# Fitting a nanobody to an acidic, partly hydrophobic site on a VOC domain protein

The chemical problem at this site was that carboxylates lay interspersed with methionines, leucines and exposed backbone. A binder had to cover the greasy patches without stranding the polar groups beside them. The target was a VOC domain-containing protein from Verrucomicrobiae, and the binder was a nanobody.

Target sequence: MQEFNHVGIPTTFEREGETYLEDAKLYITDFANHPYKIEWLRFEEDSPMPEILKTTAHVAYMVDDLEKAMEGKQTLLEPFEPMEGLRVAFILDDGAPVEFMQEI

Starting nanobody: QVQLVESGGGLVQAGGSLRLSCAASGRTIKDYAMGWFRQAPGKEREFVAAITLSGRRTYYADSVKGRFTISRDNAKNTVYLQMNSLKPEDTAVYYCAASSGYYGSFYDPESYLYWGQGTQVTVSS

Predicted complex (target, then binder):
């Protein structure tokens, strides 16, 4: 099962309510408190995140099985755990970044 | 904006029970992990319990394990803390908080984006 979660959109403008993610060198906004589920992403210049995520919007889905969702897809970021009990990965679908998230 | 309002606090004798409620408005809590913290006079705010987005996992401070239970009812937009076998050292203001559930640590107050105003729990000897 896949359920739409949010749209991540890169930006250079600071916004109220940003949270800093030190490992990714990235400021994010709370997409759950946005009427259209937009997560604004403001990357620092030396962010280690893939370049396509800094320039292209991505859609994110909650999935029941991360490995099955990724099967046969081009991997952009291998699974990682940004919070305990949550696994996240990114793929490219015909050049478009897609995020999958699985609670474990 | 997510607004959180705690209720259910009060005075109770040691060994007794209380159930705290945290009613959310503005946004549904289904998109947030939820936590409870407490603060006694002259002490720092400390972690009590947390529950993940889906409710699949719960986390507890060692001092409350086996006595407290966190739960969520997304249909009622409410989080609960069932407190059993209460002790005088549980006396504190209890705060409900909401985290994205996607980044940070459940134990860290800085990982929580929205906070309630708190409800007083007093446990007498």
């Amino acid at each position: 099962m896949q359920e739409f979660n949010h749209v991540g959109i890169p930006t250079t403008f600071e916004r109220e309510g940003e949270t800093y993610l030190e490992d990714a060198k990235l400021y994010i906004t709370d997409f759950a408190n946005h009427p259209y589920k937009i997560e604004w992403l403001r990357f620092e210049e030396d962010s280690p995140m893939p370049e396509i995520l800094k320039t292209t919007a991505h859609v994110a889905y909650m999935v029941d099985d991360l490995e099955k969702a990724m099967e046969g897809k081009q991997t952009l970021l291998e699974p990682f755990e940004p919070m305990e009990g949550l696994r996240v990965a990114f793929i490219l679908d015909d050049g478009a970044p897609v995020e999958f998230m699985q609670e474990i | 904006q997510v607004q959180l309002v705690e209720s259910g606090g009060g005075l109770v004798q040691a060994g007794g029970s209380l159930r705290l409620s945290c009613a959310a408005s503005g946004r549904t809590i289904k998109d947030y992990a939820m936590g409870w913290f407490r603060q006694a006079p002259g002490k720092e705010r400390e972690f009590v319990a947390a529950i993940t987005l889906s409710g699949r996992r719960t986390y507890y401070a060692d001092s409350v394990k086996g006595r407290f239970t966190i739960s969520r009812d997304n249909a009622k937009n409410t989080v609960y803390l069932q407190m059993n076998s209460l002790k005088p050292e549980d006396t504190a203001v209890y705060y409900c908080a909401a985290s994205s559930g996607y980044y940070g640590s459940f134990y860290d107050p800085e990982s929580y984006l929205y906070w309630g105003q708190g409800t007083q729990v007093t446990v007498s000897s």

All structures and all effects on binding were computed rather than measured. Mutations always refer to the nanobody, and numbering runs sequentially along each chain, with no antibody scheme.

## CDR2 and its neighbouring loops

With Leu53 to Ile and Ser54 to Arg installed in CDR2, the first candidate was predicted to be a superior binder. Both positions kept their backbone hydrogen bonds to target Glu103. The serine's side-chain bond to that glutamate disappeared, but binder Thr52 picked one up, while Arg54 lay against target Met62 and formed a salt bridge with target Glu3.

A long, positive side chain plausibly suited this acidic edge, although neither mutation was tested alone. The pair was carried forward as the incumbent, the best design so far.

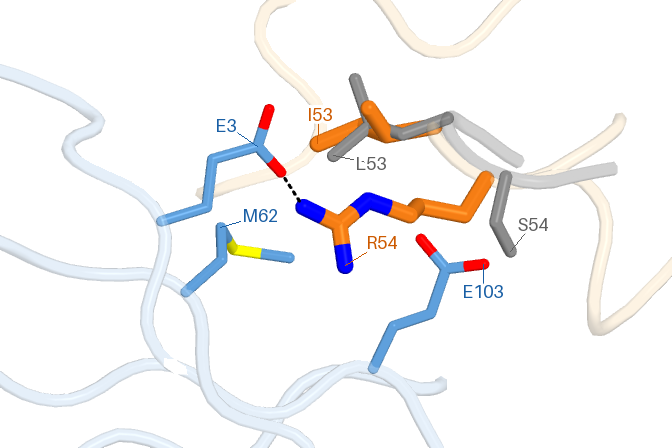
Leu53 to Ile and Ser54 to Arg, with old side chains in gray, new ones in orange, and target Glu3, Met62 and Glu103 in blue. These views use one predicted model apiece and draw its polar contacts as dashes; the text goes by what most predictions agree on, which may be fewer bonds.

Once Tyr32 to Phe, Tyr102 to Val and Leu113 to Val were introduced, the nanobody became a far weaker binder in the model, with no reliable placement. In CDR1, Tyr32 had hydrogen-bonded to target Asp30, which binder Leu113 also touched. In CDR3, Tyr102 had bonded to target Asn5 and covered target Phe31, Leu86 and Met101. Losing both hydroxyls and a ring may have removed too much at once.

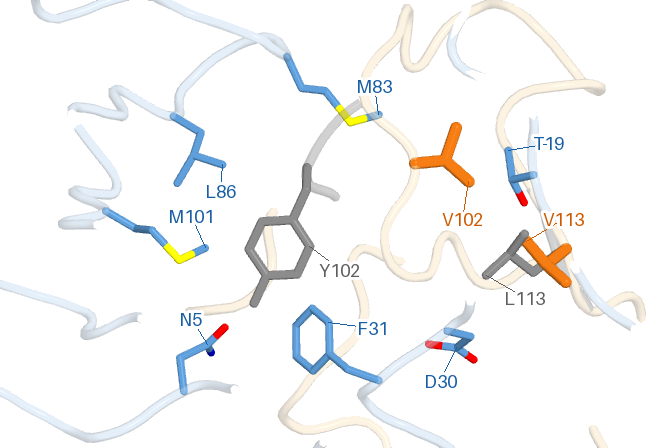
Tyr102 to Val and Leu113 to Val, laid onto the earlier pose near target Asn5, Asp30, Phe31, Leu86 and Met101.

From what the model said, Arg56 to Lys likely had no effect on binding. Like arginine, lysine at this CDR2 position rested against target Glu103 and hydrogen-bonded to its backbone, suggesting that the guanidinium group was dispensable. The incumbent kept its arginine.

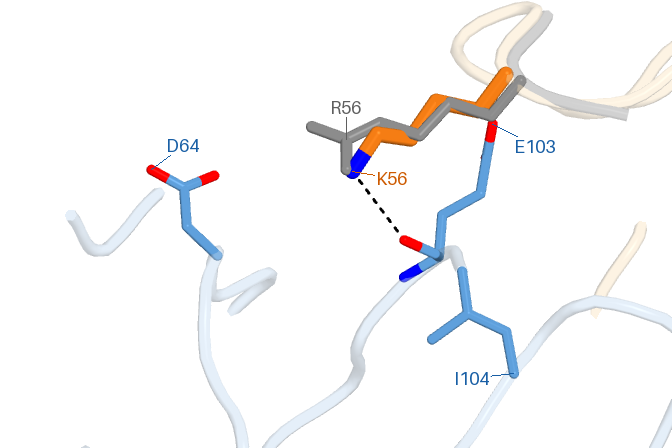
Arg56 to Lys beside target Asp64, Glu103 and Ile104.

Computed against the incumbent, Arg54 to Asn with Gly101 to Ser was strongly negative for binding, and gave no trustworthy complex. Asparagine is short and neutral, so it could not have kept the salt bridge to target Glu3. Gly101 in CDR3 had only grazed target Met83 and Leu86, but a side chain there might have crowded the loop.

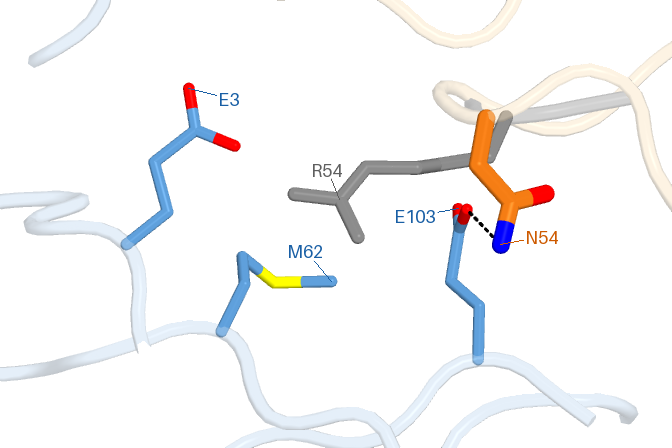
Arg54 to Asn with target Glu3, Met62 and Glu103.

With Tyr32 to Ala, Arg57 to Tyr and Tyr107 to His installed, the candidate was predicted to be far inferior, and its position was uncertain. Alanine removed the group that had bonded to target Asp30. Arg57 in CDR2 had hydrogen-bonded to the backbone of target Ile104, whereas Tyr107 in CDR3 had merely brushed target Glu84. That made the first two mutations the likelier causes.

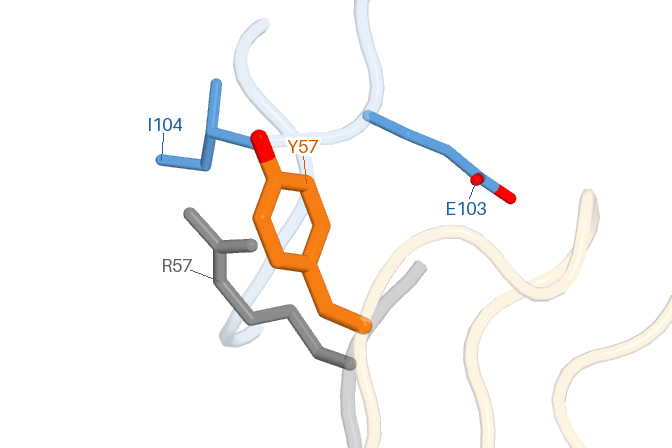
Arg57 to Tyr beside target Glu103 and Ile104.

Once Arg54 to Lys and Ser105 to Ile were introduced, modelled binding became far weaker, with no dependable pose. Lysine kept the charge facing target Glu3 but had less reach, and isoleucine could not replace the hydrogen bond from Ser105 in CDR3 to target Glu84. Either change could have been responsible.

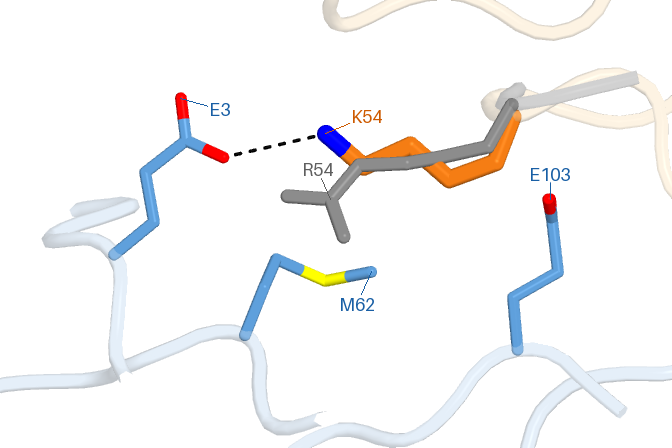
Arg54 to Lys with target Glu3, Met62 and Glu103.

## Hydrogen bonds along CDR3 and CDR2

According to the model, Tyr114 to Phe likely diminished binding. Tyr114, at the end of CDR3, had hydrogen-bonded to target Asp30, and without its hydroxyl the ring hardly met that residue. Bonds from binder Arg56, Gly104 and Ser105 were also lost. As the only mutation, it offered good evidence that this hydroxyl helped seat the wider interface.

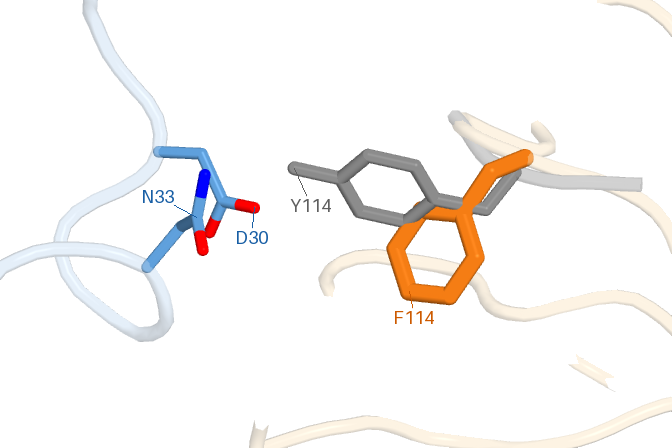
Tyr114 to Phe beside target Asp30 and Asn33.

Set against the incumbent, Ile53 to Val with Gly104 to Pro was computed to be strongly negative for binding, and the nanobody could not be placed reliably. Ile53 had bonded to target Glu103 through its backbone, which valine could also do. Gly104 in CDR3 had made a backbone-to-backbone hydrogen bond with target Pro82. Proline lacks an amide hydrogen and restricts the chain, so it was the stronger suspect.

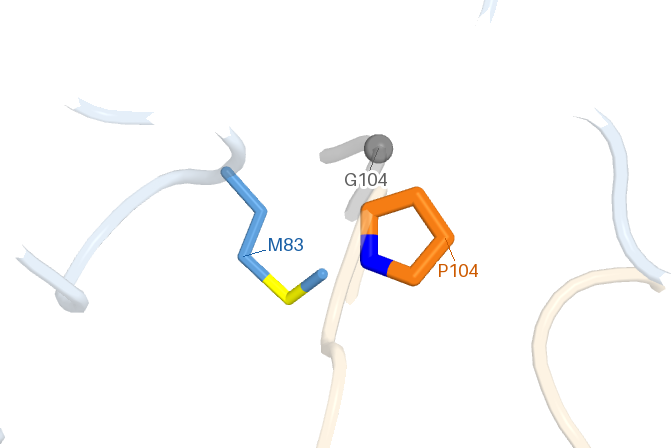
Gly104 to Pro next to target Met83.

With Thr52 to Ser and Gly104 to Leu installed, the prediction was a far inferior binder without a settled pose. Serine kept a hydroxyl for target Glu103 but lost threonine's methyl group. Leucine added bulk where CDR3 had closely approached target Pro82. A need for glycine would fit both this result and the proline one, though neither isolated it.

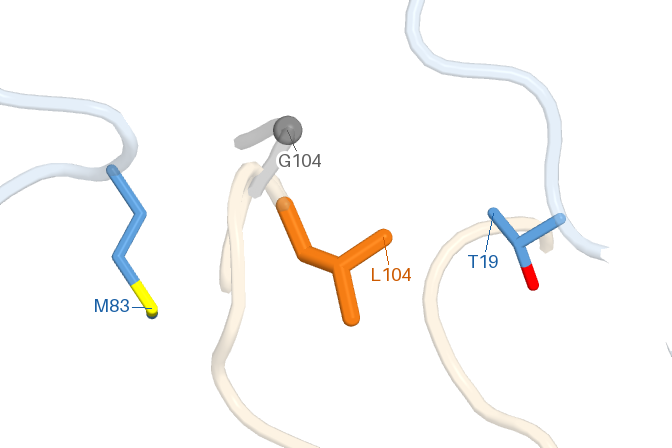
Gly104 to Leu near target Thr19 and Met83.

## The aromatic side chains of CDR1 and CDR3

Once Arg27 to His, Tyr32 to Val and Tyr114 to Trp were introduced, the candidate became a far weaker binder by prediction. In CDR1, His27 bonded to target Lys37 in place of Asn33, and Val32 scarcely reached target Ala32. Trp114 met target Ala32 and Asn33. Target Asp30 thus lost both tyrosine partners, and binder Asp31 lost its salt bridge to target Lys37. New packing from CDR3 apparently did not compensate.

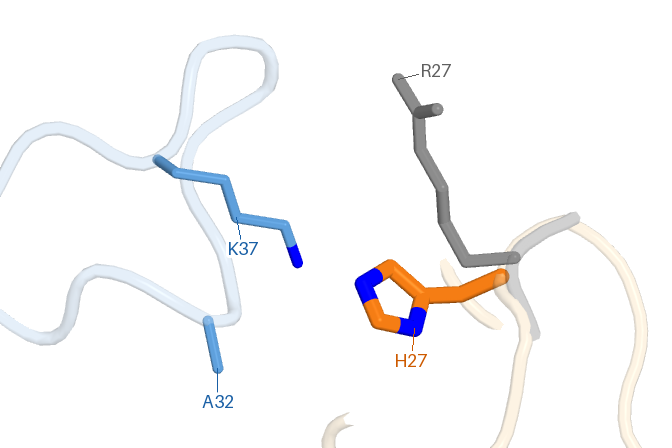
Arg27 to His near target Ala32 and Lys37, with the old binder laid onto the new pose.

From what the model said, Tyr102 to Trp with Leu113 to Ile likely diminished binding. Ile113 still touched target Asp30. Trp102 kept target Met101 but left Asn5, Phe31 and Leu86 for Leu21, Ile28 and Pro82, the patch that binder Tyr103 had covered. Tyr103 lost its contact with target Ile28, so the larger ring may have competed with its own neighbour.

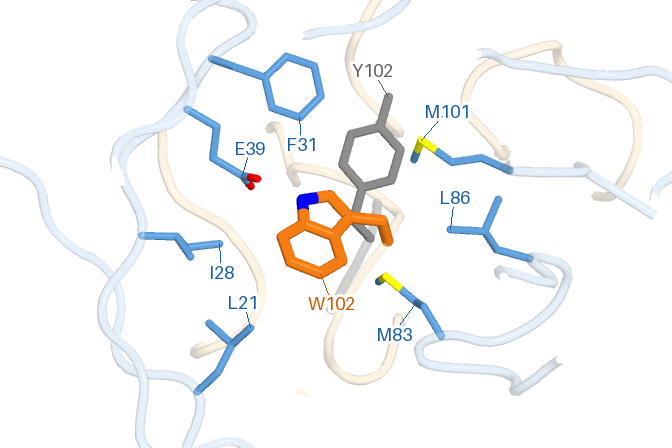
Tyr102 to Trp among target Leu21, Ile28, Phe31, Leu86 and Met101.

Computed against the incumbent, Tyr32 to Lys was strongly negative for binding, leaving no credible complex. The tyrosine had both bonded to target Asp30 and lain against Asp30 and Ala32. A positive charge beside an aspartate looks attractive, but this single mutation suggested that it could not replace a rigid ring holding a hydroxyl in place.

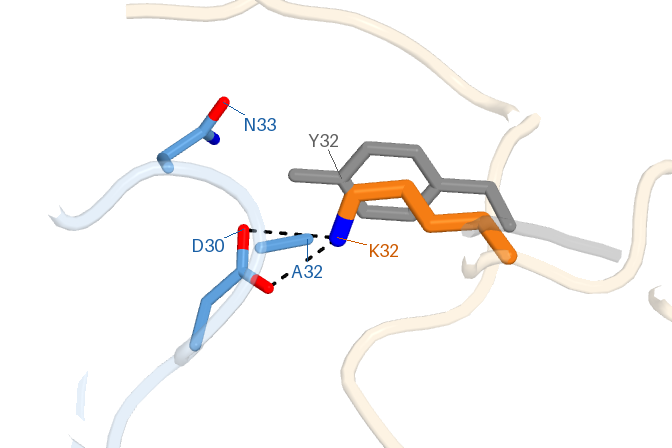
Tyr32 to Lys with target Asp30, Ala32 and Asn33.

With Tyr103 to Met and Phe106 to Asn installed in CDR3, the nanobody was expected to prove an inferior binder. Asn106 preserved the contacts with target Met83 and Glu84. Met103, however, gave up target Leu21, Ile28 and Pro82 and touched only Thr19, while binder Tyr102 slipped off target Leu86. Poorer coverage of this hydrophobic surface was the likeliest explanation.

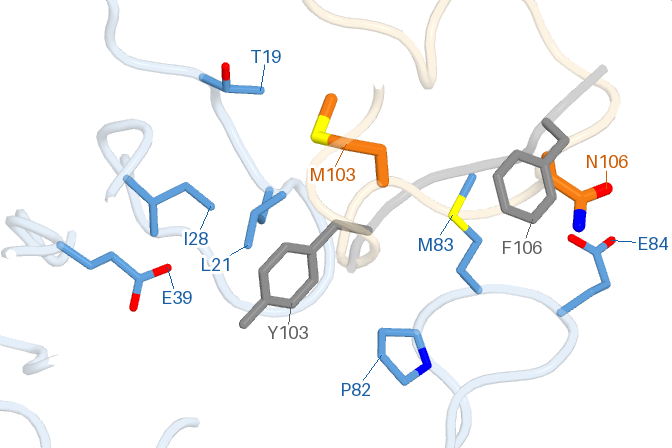
Tyr103 to Met and Phe106 to Asn near target Thr19, Leu21, Ile28, Pro82, Met83 and Glu84.

Once Arg27 to Gln and Tyr32 to Trp were introduced, predicted binding became far weaker and the pose unreliable. Glutamine shortened the side chain that had bonded to target Asn33. Tryptophan kept position 32 aromatic, but its larger ring and missing hydroxyl may have fitted target Asp30 poorly.

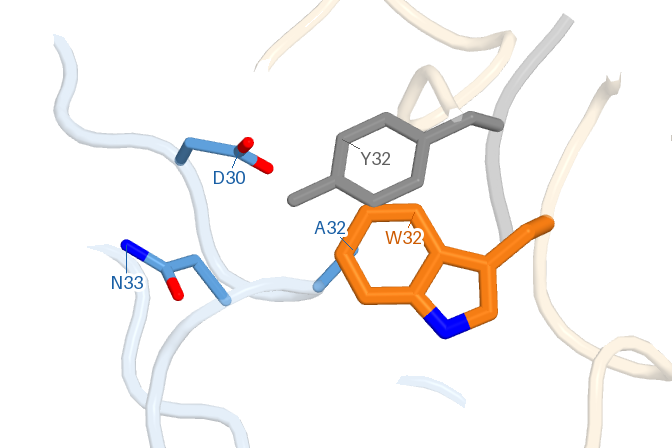
Tyr32 to Trp with target Asp30, Ala32 and Asn33.

## The rim and centre of the interface

By the model's account, Asp31 to Phe likely enhanced binding. This CDR1 position traded a salt bridge with target Lys37 for packing against target Phe31, Ala32 and Lys37. Binder Lys30, previously close to the like charge of target Lys37, now paired with target Glu3.

Exposed salt bridges often contribute little, so the added nonpolar contact and better charge pairing plausibly outweighed the losses, which included hydrogen bonds from binder Gly104 and Ser105. This candidate became the incumbent.

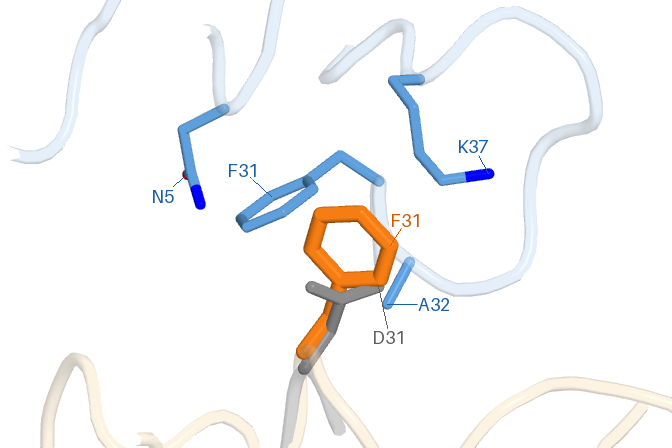
Asp31 to Phe beside target Asn5, Phe31, Ala32 and Lys37.

Compared with that incumbent, Arg56 to Lys, Tyr102 to Pro and Leu113 to Asn were computed to be strongly negative for binding, with no convincing placement. Lys56 had been tolerated earlier, and Leu113 had simply leaned on target Asp30. Tyr102 had covered target Leu86 and Met101 and, in this incumbent, bonded to target Glu99. Proline removed that aromatic ring and could also have distorted CDR3.

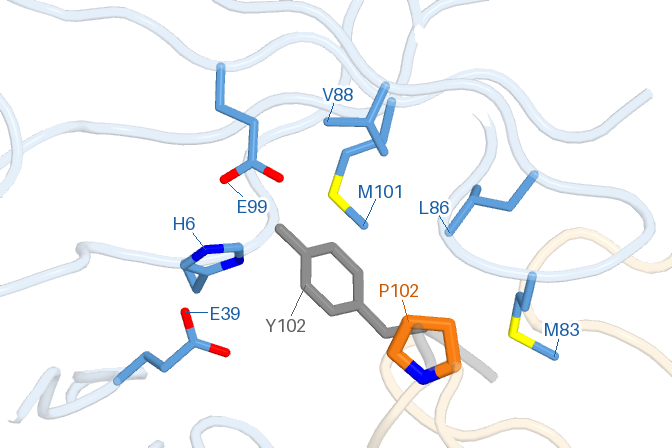
Tyr102 to Pro among target Met83, Leu86, Val88, Glu99 and Met101.

With Tyr103 to Trp installed, the candidate was predicted to be an equivalent binder. Trp103 stayed against target Thr19 and Leu21 but lost the hydrogen bond to Thr19 and the contact with Ile28. Binder Tyr102 took over target Ile28 and bonded to target Glu39, which may have balanced the exchange. The incumbent kept its tyrosine.

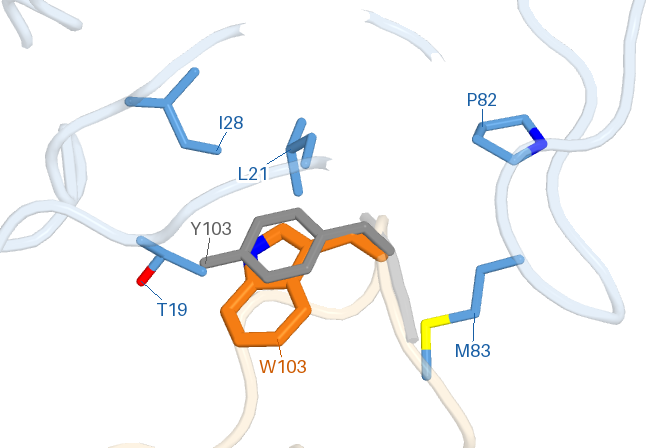
Tyr103 to Trp near target Thr19, Leu21, Ile28, Pro82 and Met83.

Once Arg27 to Gln, Gly55 to Arg and Gly104 to Arg were introduced, the modelled binder became far weaker, and its position could not be trusted. Arg27 had rested on target Asn33, Gly55 in CDR2 had bonded through its backbone to target Glu103, and Gly104 had skimmed target Pro82 and Met83. Even on an acidic target, arginine may have been too bulky for these glycine positions.

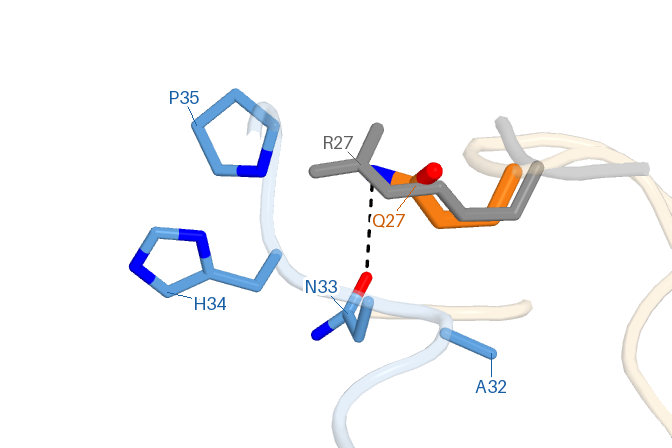
Arg27 to Gln beside target Ala32, Asn33, His34 and Pro35.

From what the model said, Arg56 to Lys, Phe106 to Leu and Leu113 to Asn together likely enhanced binding. Lys56 added a hydrogen bond to the backbone of target Glu103. Leu106 kept target Met83 and gained packing and a backbone bond with Glu84, while Asn113 left target Asp30 to bond with Thr19. No single mutation could take the credit, and all three were carried forward.

Lys56 and Asn113 had also accompanied Tyr102 to Pro, which pointed to the proline as the cause of that earlier loss.

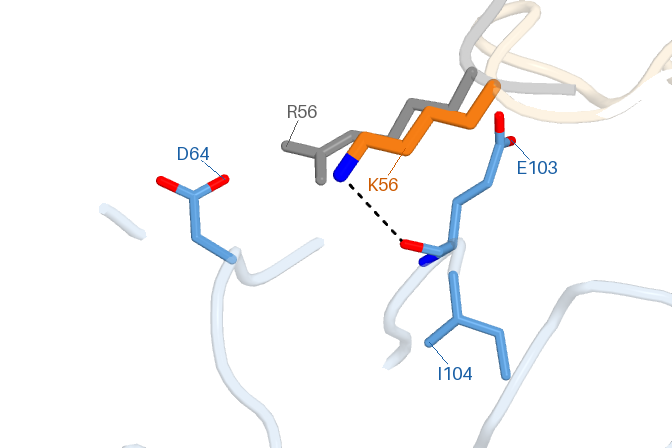
Arg56 to Lys with target Asp64, Glu103 and Ile104.

## The whole interface

That last candidate was the best overall, with predicted binding far better than that of the start. It carried Asp31 to Phe, Leu53 to Ile, Ser54 to Arg, Arg56 to Lys, Phe106 to Leu and Leu113 to Asn.

Final nanobody: QVQLVESGGGLVQAGGSLRLSCAASGRTIKFYAMGWFRQAPGKEREFVAAITIRGKRTYYADSVKGRFTISRDNAKNTVYLQMNSLKPEDTAVYYCAASSGYYGSLYDPESYNYWGQGTQVTVSS

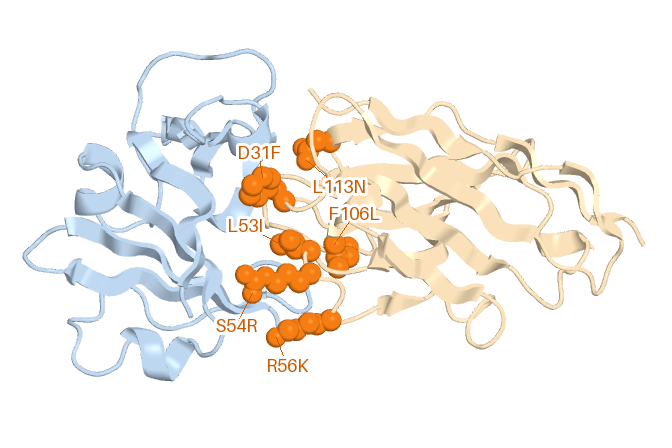
The final complex, with the target in pale blue, the binder in pale orange, and side chains that differ from the start as orange spheres.

The predictions favored tyrosines at binder positions 32 and 114, both donating hydrogen bonds to target Asp30, and a phenylalanine at binder position 31 against the adjoining helix. These preferences had the clearest support, because each was tested by a single mutation. In CDR2, they favored a backbone wrapped around target Glu103, with Arg54 reaching target Glu3 and Asp64, Arg57 holding target Ile104, and either lysine or arginine at position 56.

In CDR3, the predictions favored Tyr102 over target Leu86 and Met101, and tyrosine or tryptophan at position 103 against target Leu21. Leu106 and Asn113 fitted as part of a combination, and binder Ser105 supplied a hydroxyl for target Glu84.

The changes to avoid, by these predictions, were stripping the hydroxyls that faced target Asp30 and substituting charge for the ring of binder Tyr32. On the less certain evidence of combined mutations, the same went for replacing binder Arg54 or Tyr102, or putting bulk or proline at Gly104, where CDR3 met the target's backbone.